# Mutating a nanobody against a 2Fe-2S iron-sulfur cluster binding domain protein

The target is a 2Fe-2S iron-sulfur cluster binding domain protein from Candidatus Micrarchaeota.

Target sequence: MAKVTVKNDNQTVEVPDGSLLAELDGKTSILFACKSGSCGSCKCKVLEGKENLEPPNDVEQSGLATFGTDPEDRLLCVAKIKKGSVKVEY

Starting nanobody, numbered sequentially rather than by an antibody scheme: DVQLVESGGGLVQAGGSLRVSCAASGRTSNIHADGWFRQAPGKEREFVAAIRTSTGITYYADSVKGRFTISRDSAKNTVYLQMNSLKPEDTAVYYCAAYVRKTDPYTGPVYQETYWGQGTQVTVSS

Folding the sequences together gives this model.
């Protein structure tokens, strides 16, 4: 099981290895408004464990070009966690 | 435990403007974000706009960006969608949503519930 810690909620949620992080919807305070990478609501700064995420795919890269302000930003609705732990802040 | 009532829908000519409103009542202090979605006949409900209550940060679908504006009057617990430069493809039932942050009182896990209004019809004639 992979682990995602949301600093804002002071809470860790477990998901299967390789999971799409849109699966956090309803389990945290992160907004998953569009779930397509097109609105930016799921943007989070990765504080720790960025190596445990799959690199951004083309959809996420396009969204980050529009909404990203920091090299550590990811759009969680279209991102996958490979394994291990990651810590994010929104 | 949150009730949402939309209003302000109607018929408008293409190129026109319309403002829809969503009044929230009940346990509104736990709302941490509000949203607007829409559903045209034969289509799935789609995201339109959202606003975070505490920060005022807004998010928009690409199809409405630059034309629609979401805003919130926290004193009235009311969220608005100002729709400008309307097109026939904007015709839909518009639903407001409230994203309510909850904490389990015994274990403490945070979770989110989404509450929906009944919808208001917006029709844009060509």
């Amino acid at each position: 099981m992979a682990k995602v810690t949301v600093k804002n909620d002071n809470q860790t949620v477990e998901v299967p290895d390789g999971s799409l992080l849109a699966e956090l919807d309803g389990k945290t305070s992160i907004l998953f408004a569009c779930k397509s990478g097109s609105c930016g609501s799921c943007k989070c700064k990765v504080l720790e464990g960025k190596e445990n995420l799959e690199p951004p795919n083309d959809v996420e890269q396009s969204g980050l070009a529009t909404f990203g302000t920091d090299p550590e930003d990811r759009l969680l609705c279209v991102a996958k966690i490979k394994k291990g732990s990651v810590k994010v802040e929104y | 435990d949150v009730q949402l009532v939309e209003s302000g829908g109607g018929l408008v000519q293409a190129g026109g403007s319309l403002r829809v409103s969503c009044a929230a009542s009940g346990r509104t202090s736990n709302i941490h974000a509000d949203g607007w979605f829409r559903q045209a006949p034969g289509k799935e409900r789609e995201f339109v706009a959202a606003i975070r209550t505490s920060t005022g940060i807004t998010y928009y679908a690409d199809s409405v960006k630059g034309r629609f504006t979401i805003s919130r009057d926290s004193a009235k617990n009311t969220v608005y969608l100002q729709m400008n430069s309307l097109k026939p493809e904007d015709t839909a039932v518009y639903y407001c949503a409230a994203y309510v942050r909850k904490t389990d009182p015994y274990t403490g896990p945070v979770y989110q519930e989404t509450y929906w209004g009944q919808g208001t019809q917006v029709t844009v004639s060509s």

All structures and binding effects here are computed, and only experiments could confirm them.

## Histidine 32 to arginine

The first candidate changes histidine 32 to arginine in CDR1, where the histidine rests against the target's Ser29. Predicted binding is reduced, so the starting design remains the template. The candidate has no reliable placement on the target, perhaps because a long, charged chain suits this spot less than a compact ring.

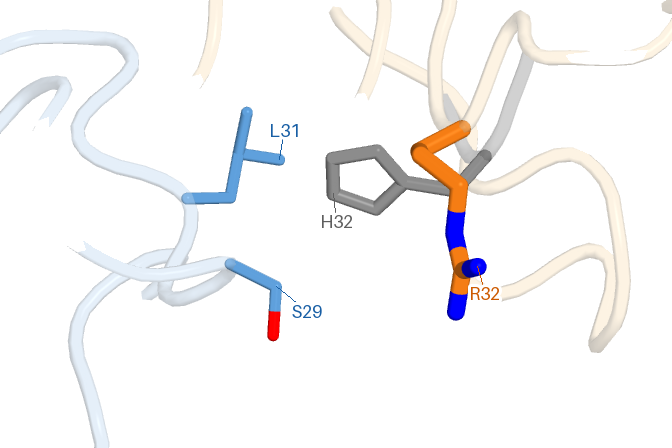
Histidine 32 to arginine near target Ser29 and Leu31, with the old side chain gray, the new one orange and target residues blue. These views use one predicted model apiece and draw its polar contacts as dashes; the discussion ignores those that don't recur across predictions.

## Isoleucine 57 to proline and valine 110 to glycine

Ile57 in CDR2 has no consistent target contact, while Val110 in CDR3 lies against target Asp9 and hydrogen-bonds through its backbone to Gln11. Computed binding goes down sharply, and both mutations are dropped. The binding geometry becomes uncertain. Glycine removes packing and proline restricts the backbone, so either could be responsible.

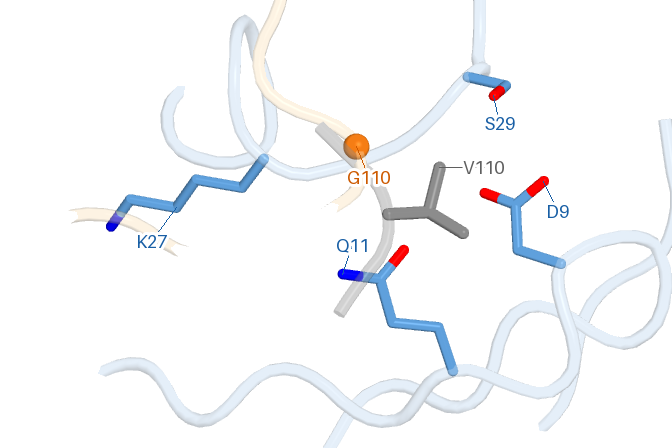
Valine 110 to glycine, with target Asp9, Gln11, Lys27 and Ser29.

## Glycine 108 to proline and proline 109 to leucine

Both of these CDR3 residues only graze target Gln11. Predicted binding is essentially unchanged, and the template stays. The replacements graze Gln11 too, suggesting that these positions lie at a tolerant edge of the interface.

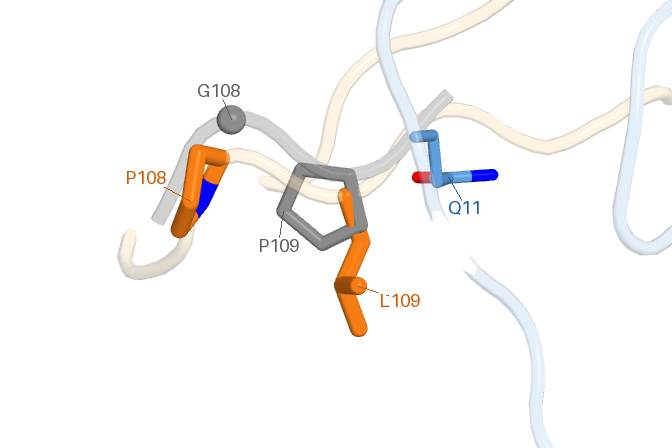
Glycine 108 to proline and proline 109 to leucine beside target Gln11.

## Arginine 101 to tyrosine

Arg101 in CDR3 forms a salt bridge with target Asp9 and a hydrogen bond to Ser29. The tyrosine candidate is far inferior by the score and is set aside. Its position on the target is unresolved. Tyrosine cannot form the salt bridge, and its broad, rigid ring may also be hard to accommodate.

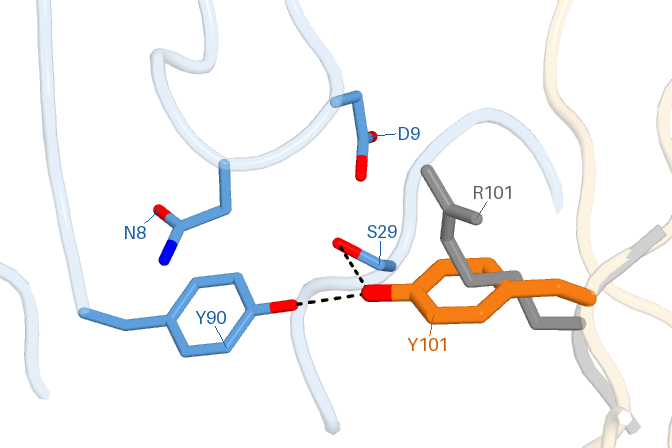
Arginine 101 to tyrosine, with target Asn8, Asp9, Ser29 and Tyr90.

## Tyrosine 59 to arginine

Tyr59 in CDR2 covers the target's Cys39, Gly40 and Ser41. Arginine is predicted to weaken binding greatly and is not kept. No dependable complex emerges. A flat ring probably fits this loop of small residues better than a flexible, charged chain.

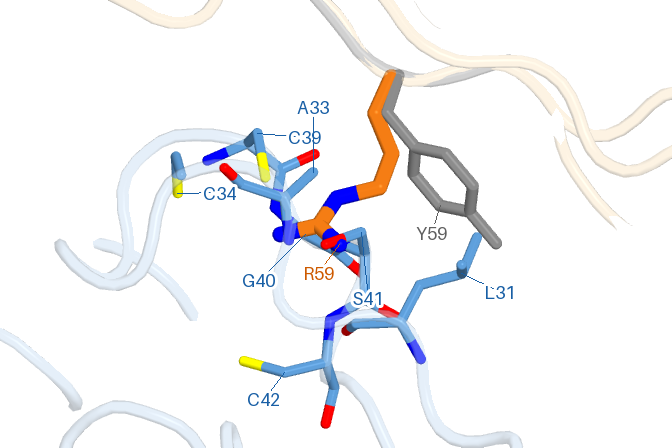
Tyrosine 59 to arginine, laid onto the template's pose, with target Leu31, Ala33, Cys34 and Cys39 through Cys42.

## Tyrosine 59 to serine and proline 109 to threonine

This candidate replaces both the ring over target Cys39 to Ser41 and the proline that brushes Gln11. Predicted binding is weaker, leaving the template as it is. The modelled arrangement is unreliable. Loss of the ring is the likelier cause, given the earlier tolerance at 109, though the effects are not separated.

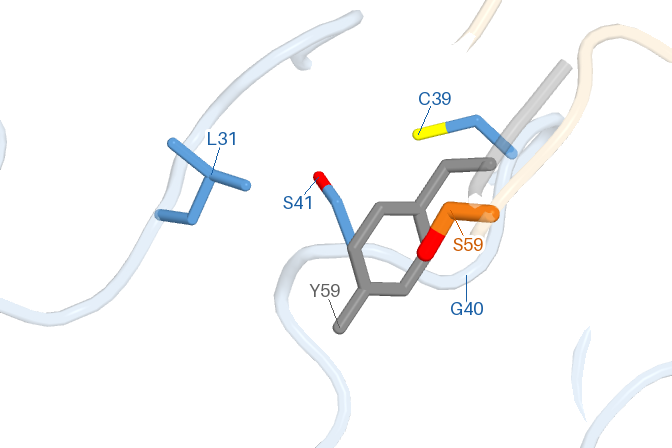
Tyrosine 59 to serine, with target Leu31, Cys39, Gly40 and Ser41.

## Arginine 52 to valine and valine 110 to isoleucine

Arg52 in CDR2 leans on target Tyr90, and Val110 contacts target Asp9 and Gln11. Computed binding drops steeply, so neither mutation is retained. The nanobody finds no clear docking position. Valine may be too short to reach Tyr90, or isoleucine too bulky beside Asp9.

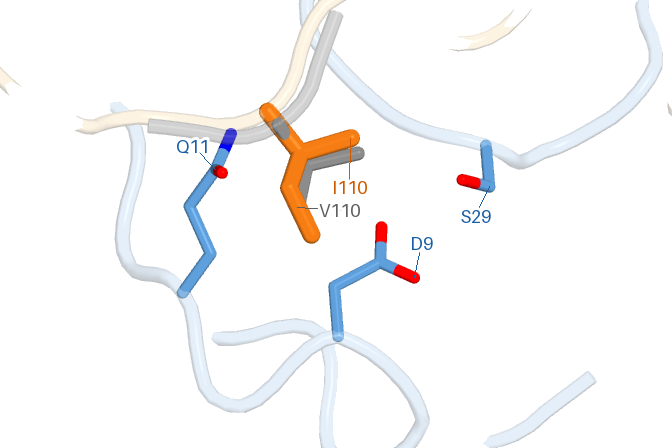
Valine 110 to isoleucine, with target Asp9, Gln11 and Ser29.

## Glutamine 112 to isoleucine

Gln112 in CDR3 makes a backbone-to-backbone hydrogen bond with target Gly26. With isoleucine, predicted binding is improved, and this candidate becomes the template.

Ile112 keeps that bond and adds packing against target Ser29. Elsewhere, the nanobody's His32 gains a hydrogen bond to the Ser29 backbone and contact with Tyr90, while its Arg52 gains a hydrogen bond to the Ser41 backbone. A backbone bond leaves the side chain free to vary, and a branched, nonpolar one seems to seat the nanobody more snugly.

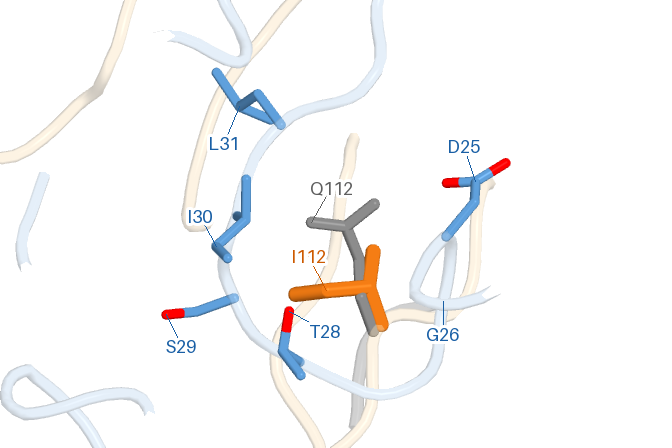
Glutamine 112 to isoleucine, with target Asp25, Gly26 and Thr28 through Leu31.

## Tyrosine 59 to threonine

In the new template, Tyr59 touches target Leu31, Gly40 and Ser41. Threonine makes predicted binding much weaker and is discarded. The complex is poorly defined. Threonine offers a hydroxyl but little surface, which suggests that the ring is what matters.

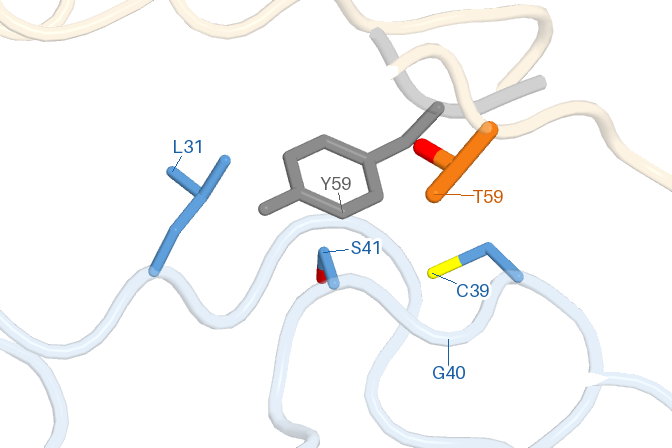
Tyrosine 59 to threonine, with target Leu31, Cys39, Gly40 and Ser41.

## Alanine 33 to valine

The nanobody's Ala33, in CDR1, sits against target Leu31. Computed binding goes down by a wide margin with valine, so alanine stays. Val33 still touches Leu31, and the nanobody even gains a hydrogen bond from Arg101 to target Ser29 and packing of Val110 on target Gln11. These contacts do not explain the loss, although crowding is possible.

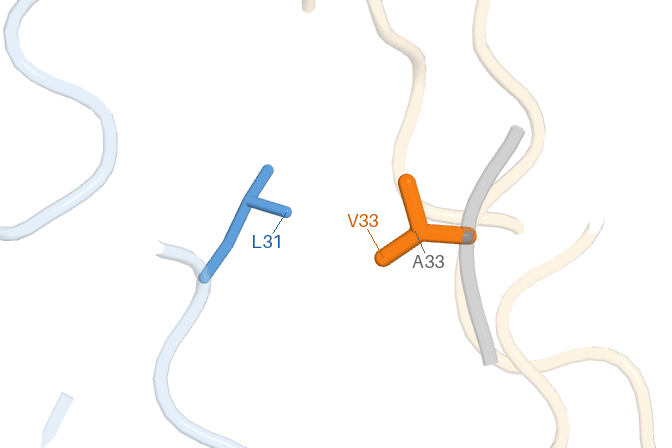
Alanine 33 to valine beside target Leu31.

## Arginine 52 to serine and tyrosine 99 to leucine

Arg52 now touches target Leu31 and Tyr90 and hydrogen-bonds to the Ser41 backbone, while Tyr99 in CDR3 also meets Leu31. The pair is predicted to weaken binding severely and is not carried forward. No trustworthy placement results. Both mutations shrink side chains around Leu31 and may leave it poorly covered, but their separate costs are unknown.

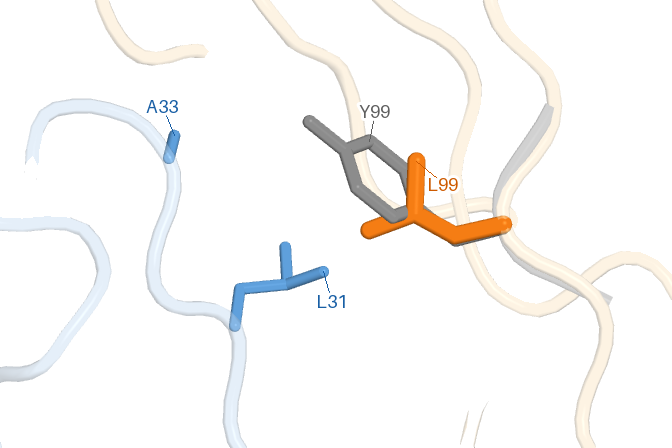
Tyrosine 99 to leucine, laid onto the template's pose, with target Leu31 and Ala33.

## Valine 110 to alanine

Here Val110, with its packing on target Asp9 and backbone bond to Gln11, is changed alone. Predicted binding is greatly reduced, and the template holds. The binding mode becomes uncertain. Alanine could in principle make the same backbone bond, so valine's branched side chain probably supplies necessary packing or steadies the loop.

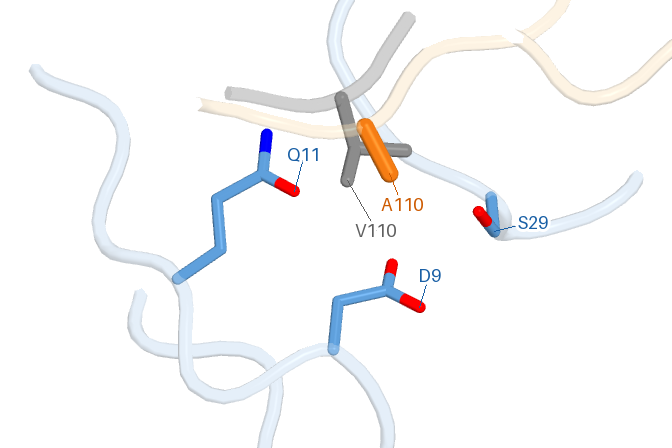
Valine 110 to alanine, with target Asp9, Gln11 and Ser29.

## Arginine 101 to leucine

In the current template, Arg101 makes only glancing contact with target Asp9 and Ser29. The leucine candidate is superior by the score and takes over as the template.

Leu101 packs against Ser29. The nanobody's Tyr111 gains contact with target Lys27, while its His32 loses contact with Tyr90. With the salt bridge already absent, giving up the charge probably costs little, and leucine may fit where the larger tyrosine did not. Tyrosine was tried in the earlier template, however, so the comparison is imperfect.

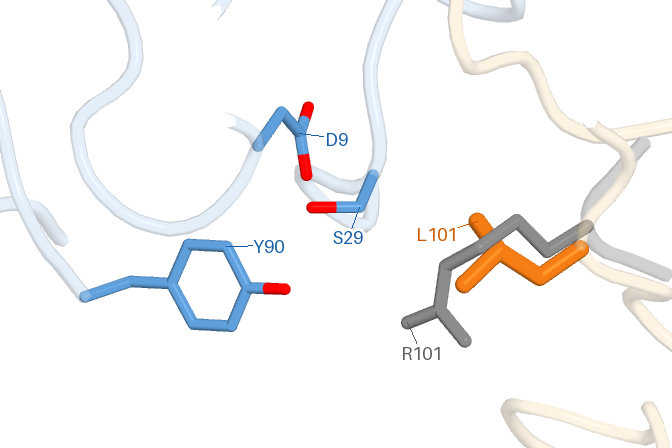
Arginine 101 to leucine, with target Asp9, Ser29 and Tyr90.

## Tyrosine 111 to glutamine

Tyr111 in CDR3 lies along target Lys27. Glutamine leaves computed binding about level, so the template keeps tyrosine. Gln111 only skims target Gly26, Lys27 and Thr28, while the neighboring Val110 gains contact with target Ser29. Either the Lys27 contact is worth little or the new one offsets it.

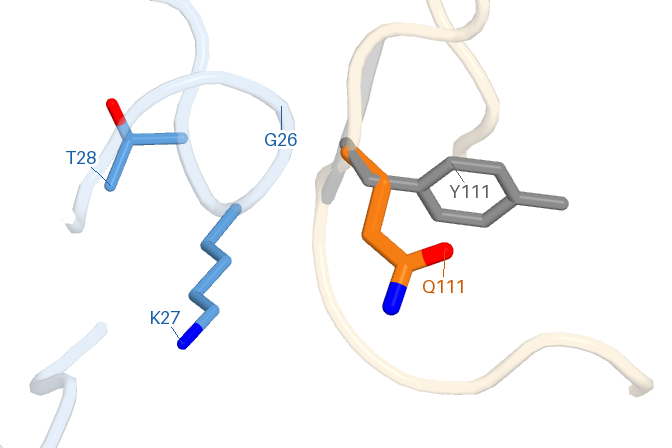
Tyrosine 111 to glutamine, with target Gly26, Lys27 and Thr28.

## Arginine 52 to tryptophan

Arg52 contacts target Leu31 and Tyr90 and donates a hydrogen bond to the Ser41 backbone. With tryptophan, predicted binding is far weaker, and arginine is retained. Trp52 touches Leu31 and Tyr90 but lacks the hydrogen bond. That loss may contribute, as may replacing a flexible, charged chain with a bulky, rigid ring.

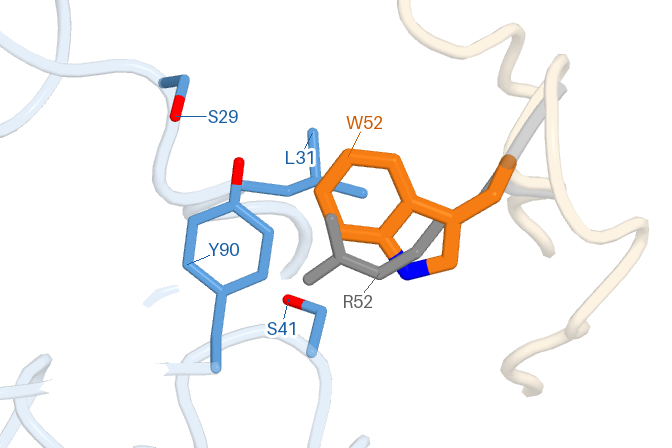
Arginine 52 to tryptophan, with target Ser29, Leu31, Ser41 and Tyr90.

## Tyrosine 59 to phenylalanine and proline 109 to alanine

Tyr59 spans target Leu31, Cys39, Gly40 and Ser41, while Pro109 just reaches Gln11. Together the mutations are predicted to strengthen binding, and both enter the template.

Phe59 covers the same residues, and Ala109 remains marginal. The nanobody's Arg52 loses its bond to the Ser41 backbone, so that bond appears dispensable. The contacts do not account for the gain, and neither mutation can be credited alone, but position 59 seems to need its ring and not its hydroxyl.

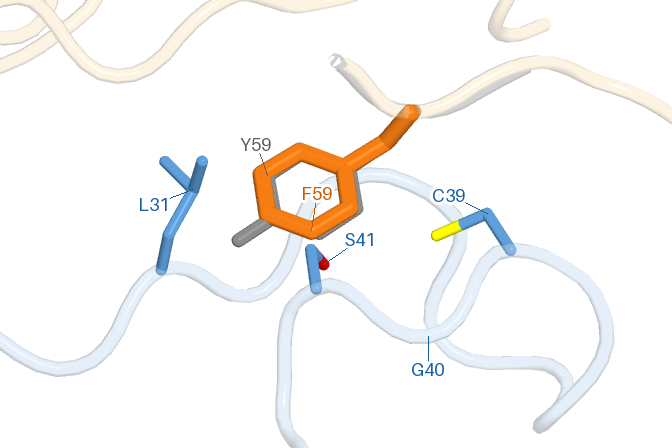
Tyrosine 59 to phenylalanine, with target Leu31, Cys39, Gly40 and Ser41.

## The resulting design

The best design carries tyrosine 59 to phenylalanine, arginine 101 to leucine, proline 109 to alanine and glutamine 112 to isoleucine. Its predicted binding is much stronger than the starting nanobody's, and its interface is modelled with confidence.

Final sequence: DVQLVESGGGLVQAGGSLRVSCAASGRTSNIHADGWFRQAPGKEREFVAAIRTSTGITFYADSVKGRFTISRDSAKNTVYLQMNSLKPEDTAVYYCAAYVLKTDPYTGAVYIETYWGQGTQVTVSS

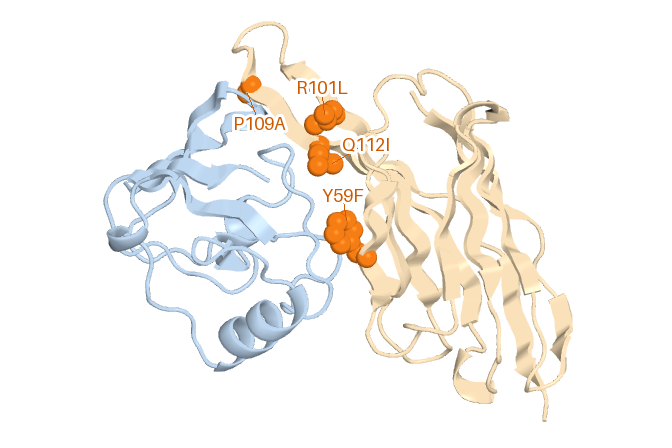
The whole final complex, with the target pale blue, the nanobody pale orange and side chains that differ from the start as orange spheres.

## What this target wants from a binder

The predictions favor close packing around the target's Ser29 and Leu31. At Ser29, that means medium-sized aliphatic side chains from the nanobody's Leu101 and Ile112, together with His32, which hydrogen-bonds to the Ser29 backbone and to Tyr90. Leu31 is covered by the nanobody's small Ala33 and aromatic Tyr99 and Phe59, the last extending over target Cys39 to Ser41. Framework Phe47, never varied, contacts target Ala33, Cys34 and Cys39.

They also favor keeping the nanobody's Arg52 against target Tyr90, its Val110 against Asp9, and the backbone bonds from positions 110 and 112 to target Gln11 and Gly26. Nanobody positions 108, 109 and 111 appear more tolerant, and a salt bridge to target Asp9 seems unnecessary.

The computed results argue against removing the ring at nanobody position 59, shrinking Val110, enlarging Ala33, or placing arginine at 32, tryptophan at 52 or tyrosine at 101.